Student: The target is a DUF3791 domain-containing protein from Bacillota: MLSVRSVGKKCRKNGEESDERTEKKISFTVACVNEFARRHNIGIQESFRYLFRFKGIDFIKENYEVEHTLDFETIVEDFGILCRKNGGIL

The starting antibody Fv, numbered sequentially along each chain, is: VH: QVQLVQSGAEVKKPGASVKVSCKASGYTFLNYVINWMRQAPGQGLEWMGWILPSKGYTTYADKFQGRVTFTLDTSISTAYMELSRLRSDDTAVYYCARQDVFDQEGLDYWGQGTLVTVSS VL: DVVMTQSPLSLPVTLGQPASISCRSSQSLVYSGGETGLHWYLQKPGQSPQLLIYLVSNRASGVPDRFSGSGSGTDFTLKISRVEAEDVGVYYCMQAFQAPYTFGQGTKLEIK

The two are predicted to dock like this:
Amino acid sequence: MLSVRSVGKKCRKNGEESDERTEKKISFTVACVNEFARRHNIGIQESFRYLFRFKGIDFIKENYEVEHTLDFETIVEDFGILCRKNGGIL
Amino acid sequence: QVQLVQSGAEVKKPGASVKVSCKASGYTFLNYVINWMRQAPGQGLEWMGWILPSKGYTTYADKFQGRVTFTLDTSISTAYMELSRLRSDDTAVYYCARQDVFDQEGLDYWGQGTLVTVSS
Amino acid sequence: DVVMTQSPLSLPVTLGQPASISCRSSQSLVYSGGETGLHWYLQKPGQSPQLLIYLVSNRASGVPDRFSGSGSGTDFTLKISRVEAEDVGVYYCMQAFQAPYTFGQGTKLEIK
């Protein structure tokens, strides 16, 4: 799991936009992991491990521009579909 | 103590249906997937599919799609497998086995097996 | 579907000697993060299969340390360092990487 506190080490030339965008992506990822945990009634570590193993975390990172504009019900449904295609059961 | 106890042996005629039960005890039933396998006499293991008790999700192997149905009675921690339109080559021992939903670390506990014999 | 191929299919072994069983998958079984969805089972005569090794190399609870698993990608090996009489049975590899889950053909280990 990535630490949100390590994000601020980026280059100053492009650092403000890059740091802010990186912080937003990390915050969104944490929120997605938490919401998935809540909806499946599982621990946060279990949620992260599952999403990581079945490409859910990669999906969040690769699709941030679209996913962060959606409600969490839709996001969690997308996770379910994506992870099941990659061997997950939830 | 984790235990999966299956219903007894069955003899069926071609064209009939069979329903095998798998009663779980010693663990939280909703937290584990139930997989179904079969093993024809002298043959290897064949996966038929799984059911997730917490959500009712099922996956069936294509070979059995349309003939097999997995159901649950969560009030008695029991899973069921029903196979319809039986043929003689459905003669096999049928097994249930549990799988951890989160770790997905293989099938750690198996039922004792249920022999289903299909003969005319 | 992922095809699992075992060799040998029959394995006569002298008591106290090592045994080795090969399993090969038709595609990679590696999850994101590097774990591999390959498991081994032993079916002793007249019994249900029992989990021996999960995720390539981890012994299930109660499995003696003479059993070990190894491999990566598509090629996997189960080893018994010193065969005992209780090891008789049919050994299966299985992939649970993706549905449909598939088993190897089985390797029958016998004491000669």

Tutor: Every structure and effect on binding here is a computed estimate, presumably reasonable but not measured.

Student: Heavy Trp50 to Leu with heavy Gln99 to His: good idea or bad idea?

Tutor: Bad idea; predicted binding drops. In the starting design, Trp50 in CDR-H2 rests against target Ile89, which Gln99 in CDR-H3 only grazes. The mutant has no reliable pose, so the cause is unclear.

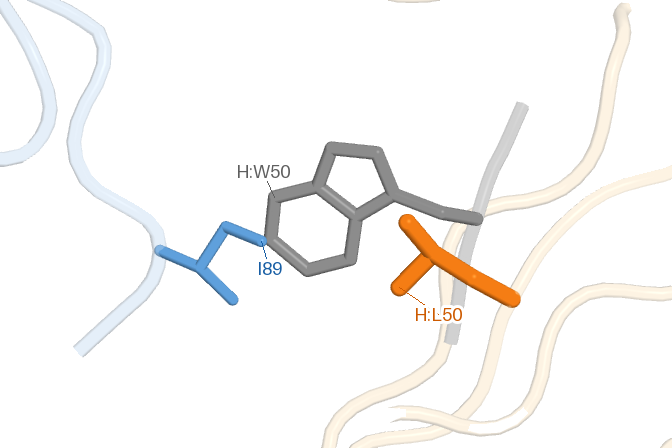
Heavy Trp50 to Leu near target Ile89, with the old side chain gray, the new one orange and the target blue. Only one of the repeated predictions is pictured each time, with dashes for its possible hydrogen bonds; the text counts only contacts that most of the models share.

Student: Do heavy Val33 to Tyr and light Gly33 to Asp reduce affinity?

Tutor: Yes, modelled affinity decreases. Val33 in CDR-H1 packs against target Ile89, and Gly33 in CDR-L1 brushes target Phe52. Tyrosine might crowd Ile89, but the mutant's placement is too uncertain to tell.

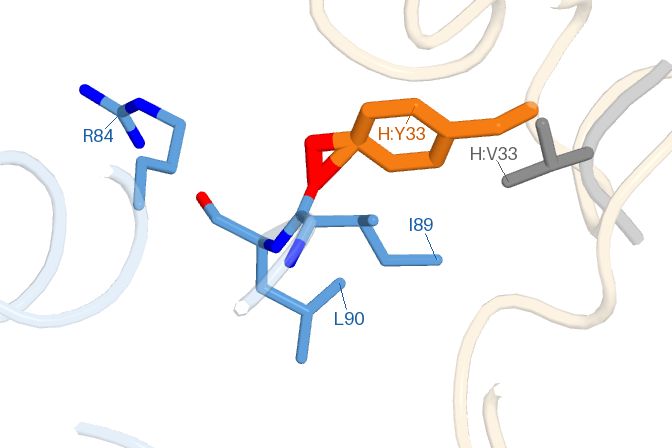
Heavy Val33 to Tyr, with target Arg84, Ile89 and Leu90.

Student: Are heavy Gln99 to Met and heavy Asp100 to Ser likely to harm binding?

Tutor: No, they are predicted to be neutral, and are not kept. Position 99 still skims target Ile89, and neither residue at 100 makes a lasting contact. Elsewhere, heavy Val101 gains packing against Ile89, while heavy Lys55 hydrogen-bonds to the backbone of target Leu90 but nears the similarly charged target Arg84. These effects may cancel.

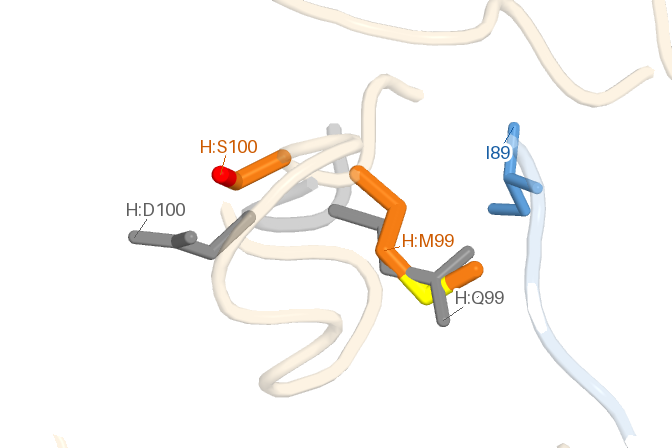
Heavy Gln99 to Met and Asp100 to Ser, with target Ile89.

Student: Does light Phe97 to Trp undermine what the working design does well?

Tutor: Yes, it is predicted to. Phe97 in CDR-L3 lightly touches target Asn86 and Gly87. The larger ring may fit poorly beside that loop, though no dependable pose confirms it.

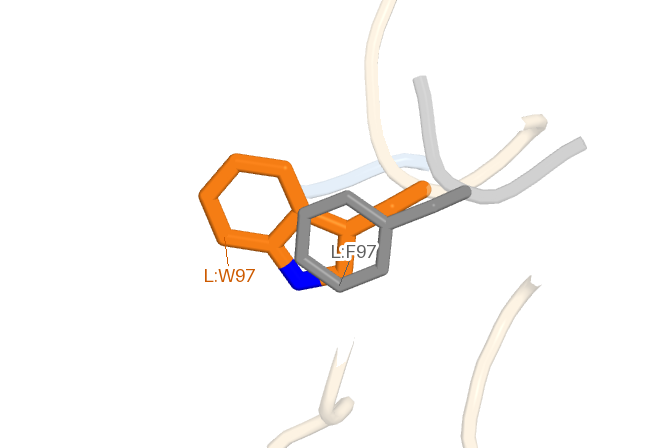
Light Phe97 to Trp, with no target residue close enough to draw.

Student: Would heavy Trp50 to Met make a stronger or weaker candidate?

Tutor: Weaker, the prediction suggests. Flexible methionine may support target Ile89 less well than the broad ring does here, but the mutant cannot be placed with confidence.

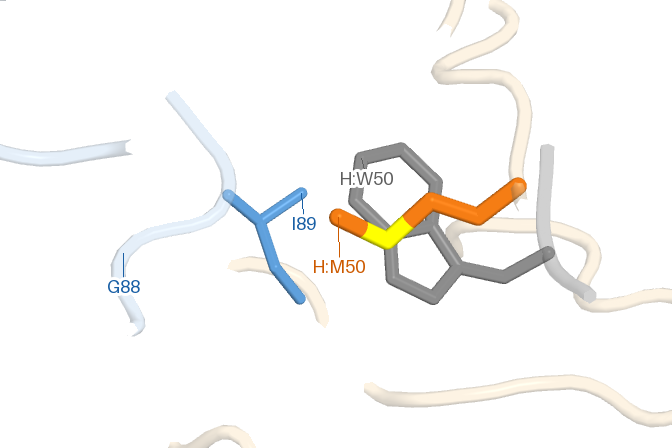
Heavy Trp50 to Met, with target Gly88 and Ile89.

Student: Are heavy Tyr57 to Ile and light Tyr31 to Ala a good idea?

Tutor: No; computed binding falls, and the pose is uncertain. Light Tyr31 lies against target Arg53 and Phe54, whereas heavy Tyr57 only grazes target Arg84, Ile89 and Leu90. Losing the light-chain ring plausibly costs packing, but either replacement could be responsible.

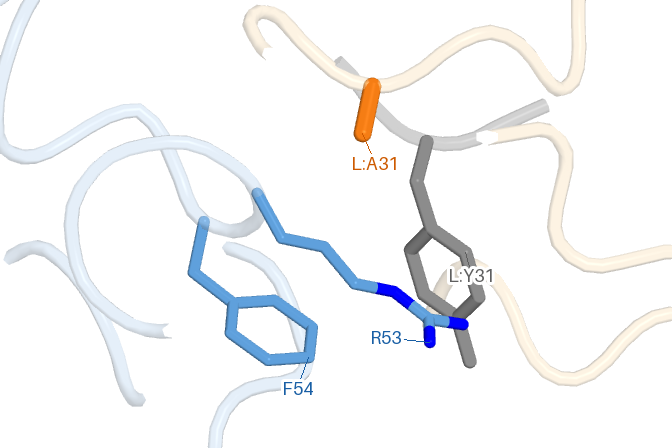
Light Tyr31 to Ala, with target Arg53 and Phe54.

Student: Do heavy Asp103 to Thr and light Gly33 to Asp lower affinity?

Tutor: No, predicted affinity increases, and this becomes the working design. Heavy Thr103 gives up a salt bridge to target Arg49 but keeps the backbone hydrogen bond to target Arg53. Light Asp33 packs against Phe52 and Arg53 on the target helix, taking over the Arg53 salt bridge from light Glu35. An acid that both packs and pairs charges may suit this spot, though neither replacement earns the credit alone.

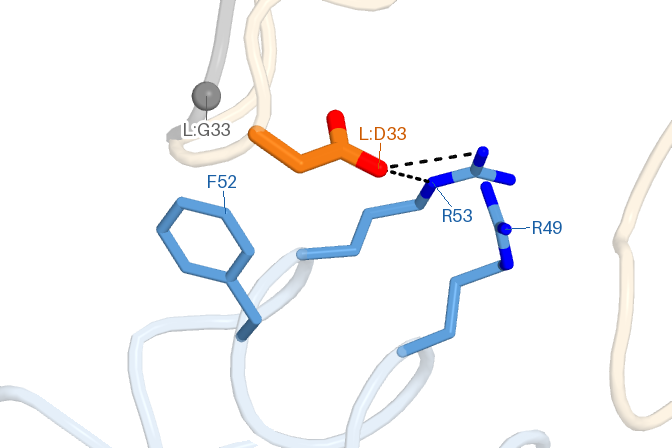
Light Gly33 to Asp, with target Arg49, Phe52 and Arg53.

Student: Is heavy Phe102 to Thr likely to be harmful?

Tutor: No, it is predicted to help, and it carries forward. Phenylalanine contacts target Ile42, while threonine meets both Ile42 and Glu46. A small polar group may better suit this partly charged patch. Light Ser32 also trades packing against target Arg53 for hydrogen bonds to the target backbone at Phe52, Arg53 and Lys55.

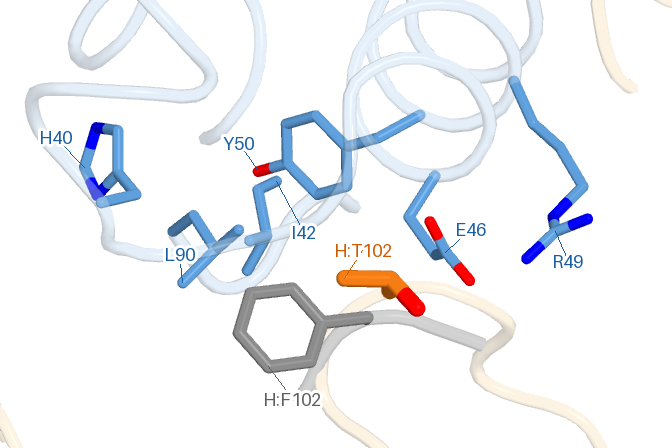
Heavy Phe102 to Thr, with target residues including Ile42 and Glu46.

Student: Do heavy Thr103 to Asp and light Asp33 to Trp undermine the working design?

Tutor: Yes, severely, in the prediction. Thr103 bonds to target Arg53 through its backbone, as aspartate also can, but tryptophan cannot replace Asp33's salt bridge to that arginine. No trustworthy pose emerges to show the new contacts.

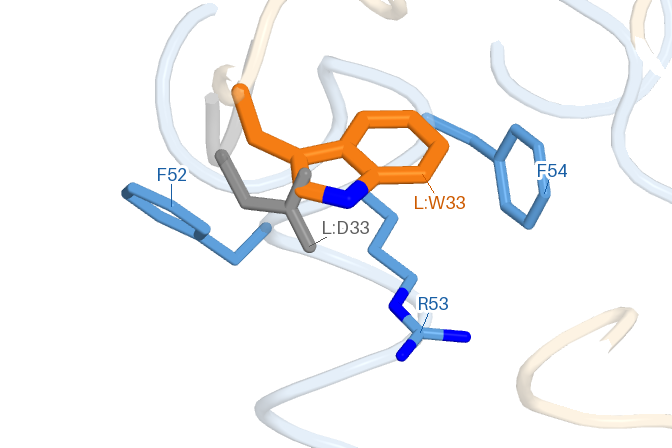
Light Asp33 to Trp, with target Phe52, Arg53 and Phe54.

Student: Would heavy Gln104 to Ser with light Phe97 to Leu be stronger or weaker?

Tutor: Weaker, as modelled. Gln104 nestles against target Phe54, Gly88 and Ile89 and hydrogen-bonds to the target backbone at Gly87 and Ile89. Serine seems too short, making only glancing contacts. Light Leu97 stays as peripheral as phenylalanine.

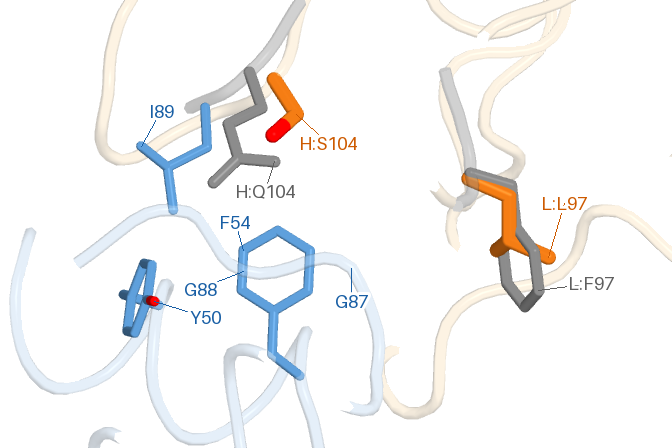
Heavy Gln104 to Ser and light Phe97 to Leu, with target Phe54, Gly87, Gly88 and Ile89.

Student: Does light Asp33 to Trp alone reduce affinity?

Tutor: Yes, predicted affinity falls sharply, even with heavy Thr103 retained. Without a credible pose, the cause is an inference: the salt bridge to target Arg53 is lost, and a bulky ring may not fit against the helix.

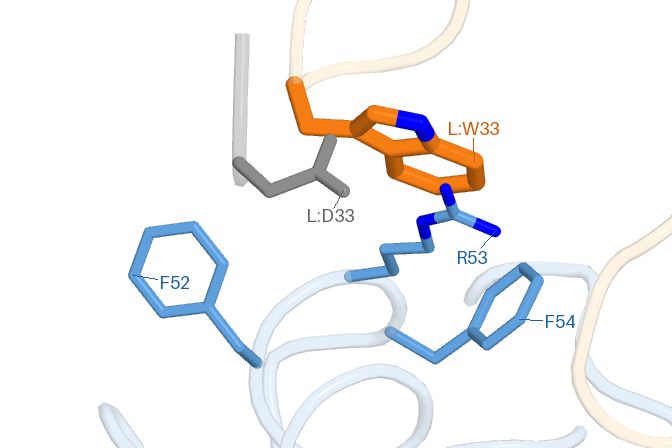
Light Asp33 to Trp, beside target Phe52, Arg53 and Phe54.

Student: Are heavy Trp50 to Leu and light Phe97 to His likely to hurt?

Tutor: No, they are expected to be neutral, so the working design stays. Leucine preserves the packing against target Ile89, and histidine still skims target Asn86 and Gly87. Leu50 fares worse in the earlier pairing with heavy His99, so its effect may depend on the surrounding sequence.

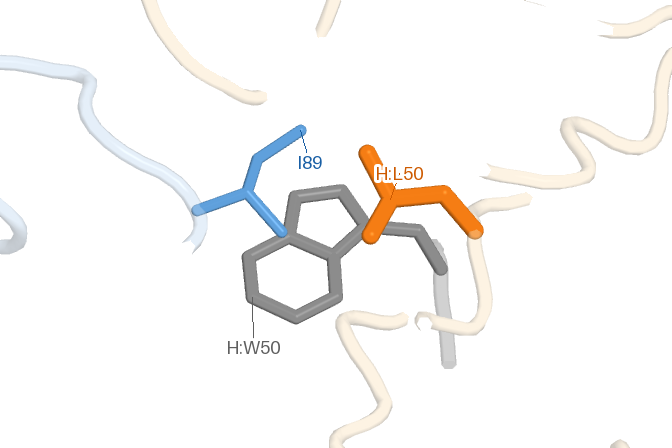
Heavy Trp50 to Leu, with target Ile89.

Student: Do heavy Tyr57 to Arg and heavy Gln104 to Pro undermine the interface?

Tutor: No, the mutant keeps pace in the prediction, but is not adopted. Proline retains only the contact with target Phe54, and heavy Thr103 loses its bond to target Arg53. Arg57 goes beyond tyrosine's faint contacts, packing against target Arg84 despite their like charges and hydrogen-bonding to the backbone of target Leu90. That may offset the losses.

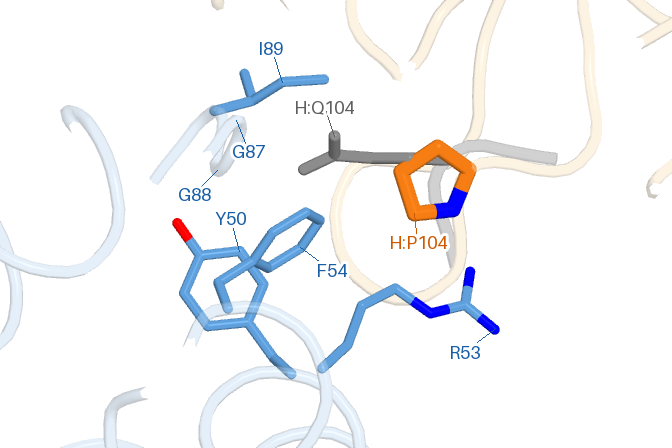
Heavy Gln104 to Pro, with target Arg53, Phe54, Gly87 and Ile89.

Student: Would heavy Val101 to Phe with light Tyr31 to Trp bind more strongly or weakly?

Tutor: Neither; it is modelled as equivalent and left aside. Phe101 adds target Ile42 and Ile89 to valine's contact with Leu90, while Trp31 covers target Arg53 and Phe54 as tyrosine does. The extra bulk brings no evident gain.

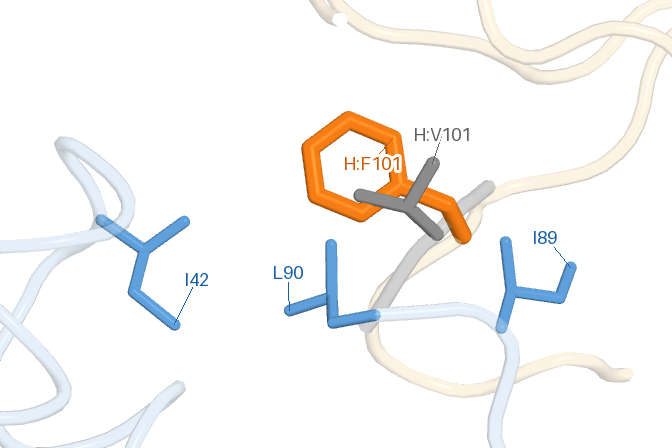
Heavy Val101 to Phe, with target Ile42, Ile89 and Leu90.

Student: Heavy Val33 to Ala with heavy Leu52 to Tyr: good idea or bad?

Tutor: Good idea; predicted affinity rises, and both join the working design. Both positions still touch target Ile89, and Tyr52 also reaches target Leu90. Heavy Gln99 and Val101 close onto Ile89 too, although heavy Thr102 leaves target Glu46 and light Ser32 loses hydrogen bonds. Alanine may make room for tyrosine, but their effects are not separated.

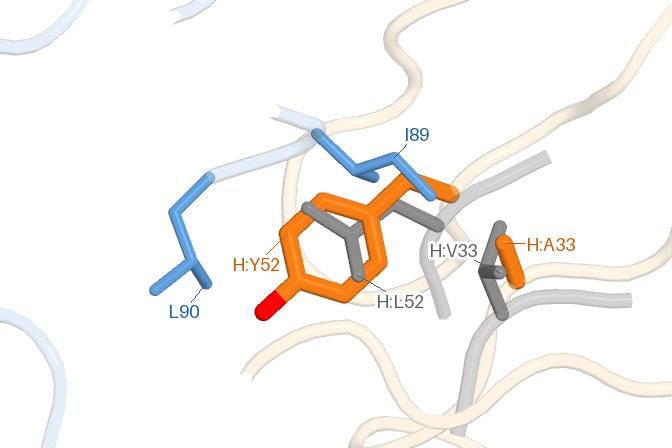
Heavy Leu52 to Tyr and Val33 to Ala, with target Ile89 and Leu90.

Student: Do heavy Gln104 to Ser and light Tyr31 to Phe reduce affinity?

Tutor: Yes, computed affinity decreases. Phe31 preserves the packing against target Arg53 and Phe54. Serine again forfeits glutamine's packing and hydrogen bonds at the target loop, making it the likelier cause.

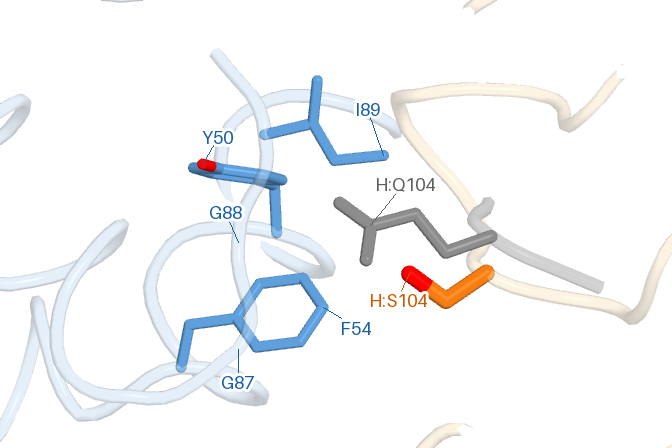
Heavy Gln104 to Ser, with target Phe54, Gly87, Gly88 and Ile89.

Student: Is heavy Gln104 to Leu likely to be harmful?

Tutor: Yes, it is predicted to be. Leucine still meets target Phe54 and Ile89, but loses target Gly88 and cannot hydrogen-bond to the loop backbone. Heavy Gln99 also slips off Ile89. This suggests that glutamine's amide matters beyond its size.

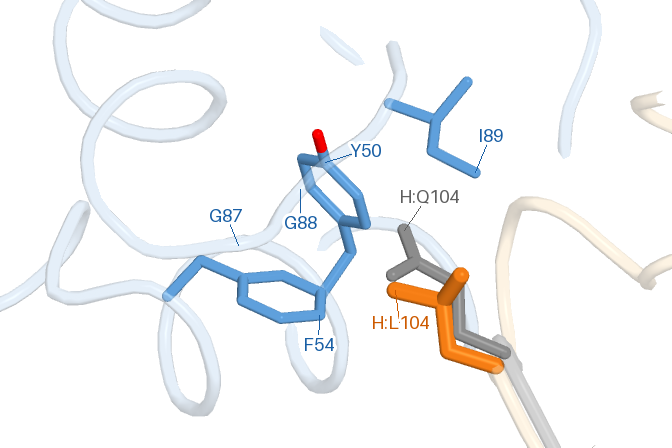
Heavy Gln104 to Leu, with target Phe54, Gly87, Gly88 and Ile89.

Student: Do heavy Gln104 to Pro and light Tyr31 to His undermine the working design?

Tutor: Yes, according to the prediction. Histidine keeps tyrosine's contacts with target Arg53 and Phe54, but proline loses the target loop, and heavy Thr103 loses its bond to Arg53. This time there is no heavy Arg57 that might compensate, though histidine could also contribute to the drop.

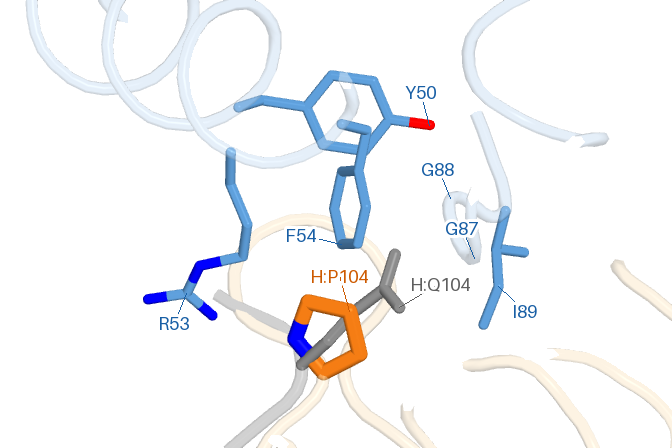
Heavy Gln104 to Pro, beside target Arg53, Phe54, Gly87 and Ile89.

Student: Which design comes out best?

Tutor: The one with heavy Ala33, Tyr52, Thr102 and Thr103 and light Asp33. It is predicted to be far better than the start, with a moderately confident interface: VH: QVQLVQSGAEVKKPGASVKVSCKASGYTFLNYAINWMRQAPGQGLEWMGWIYPSKGYTTYADKFQGRVTFTLDTSISTAYMELSRLRSDDTAVYYCARQDVTTQEGLDYWGQGTLVTVSS VL: DVVMTQSPLSLPVTLGQPASISCRSSQSLVYSDGETGLHWYLQKPGQSPQLLIYLVSNRASGVPDRFSGSGSGTDFTLKISRVEAEDVGVYYCMQAFQAPYTFGQGTKLEIK

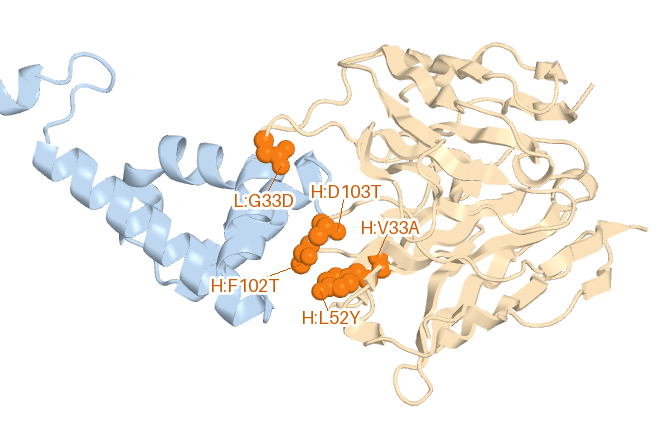
The final complex, with the target pale blue, the binder pale orange and side chains that differ from the start as orange spheres.

Student: What does this target want from a binder?

Tutor: The predictions favor holding two patches. At the target loop, they favor surrounding Ile89 and Leu90 with aromatic heavy Trp50 and Tyr52 and small, nonpolar heavy Ala33 and Val101, while the amide of heavy Gln104 bonds to the loop's backbone. At the target helix bearing Arg53 and Phe54, they favor an aromatic ring at light 31 and an acid at light 33, alongside the backbone hydrogen bond from heavy Thr103. Near target Ile42, threonine suits heavy 102 better than phenylalanine.

They disfavor tryptophan at light 33 most of all, and also tryptophan at light 97, methionine at heavy 50, and giving up the hydrogen bonds of heavy Gln104 without new contacts elsewhere.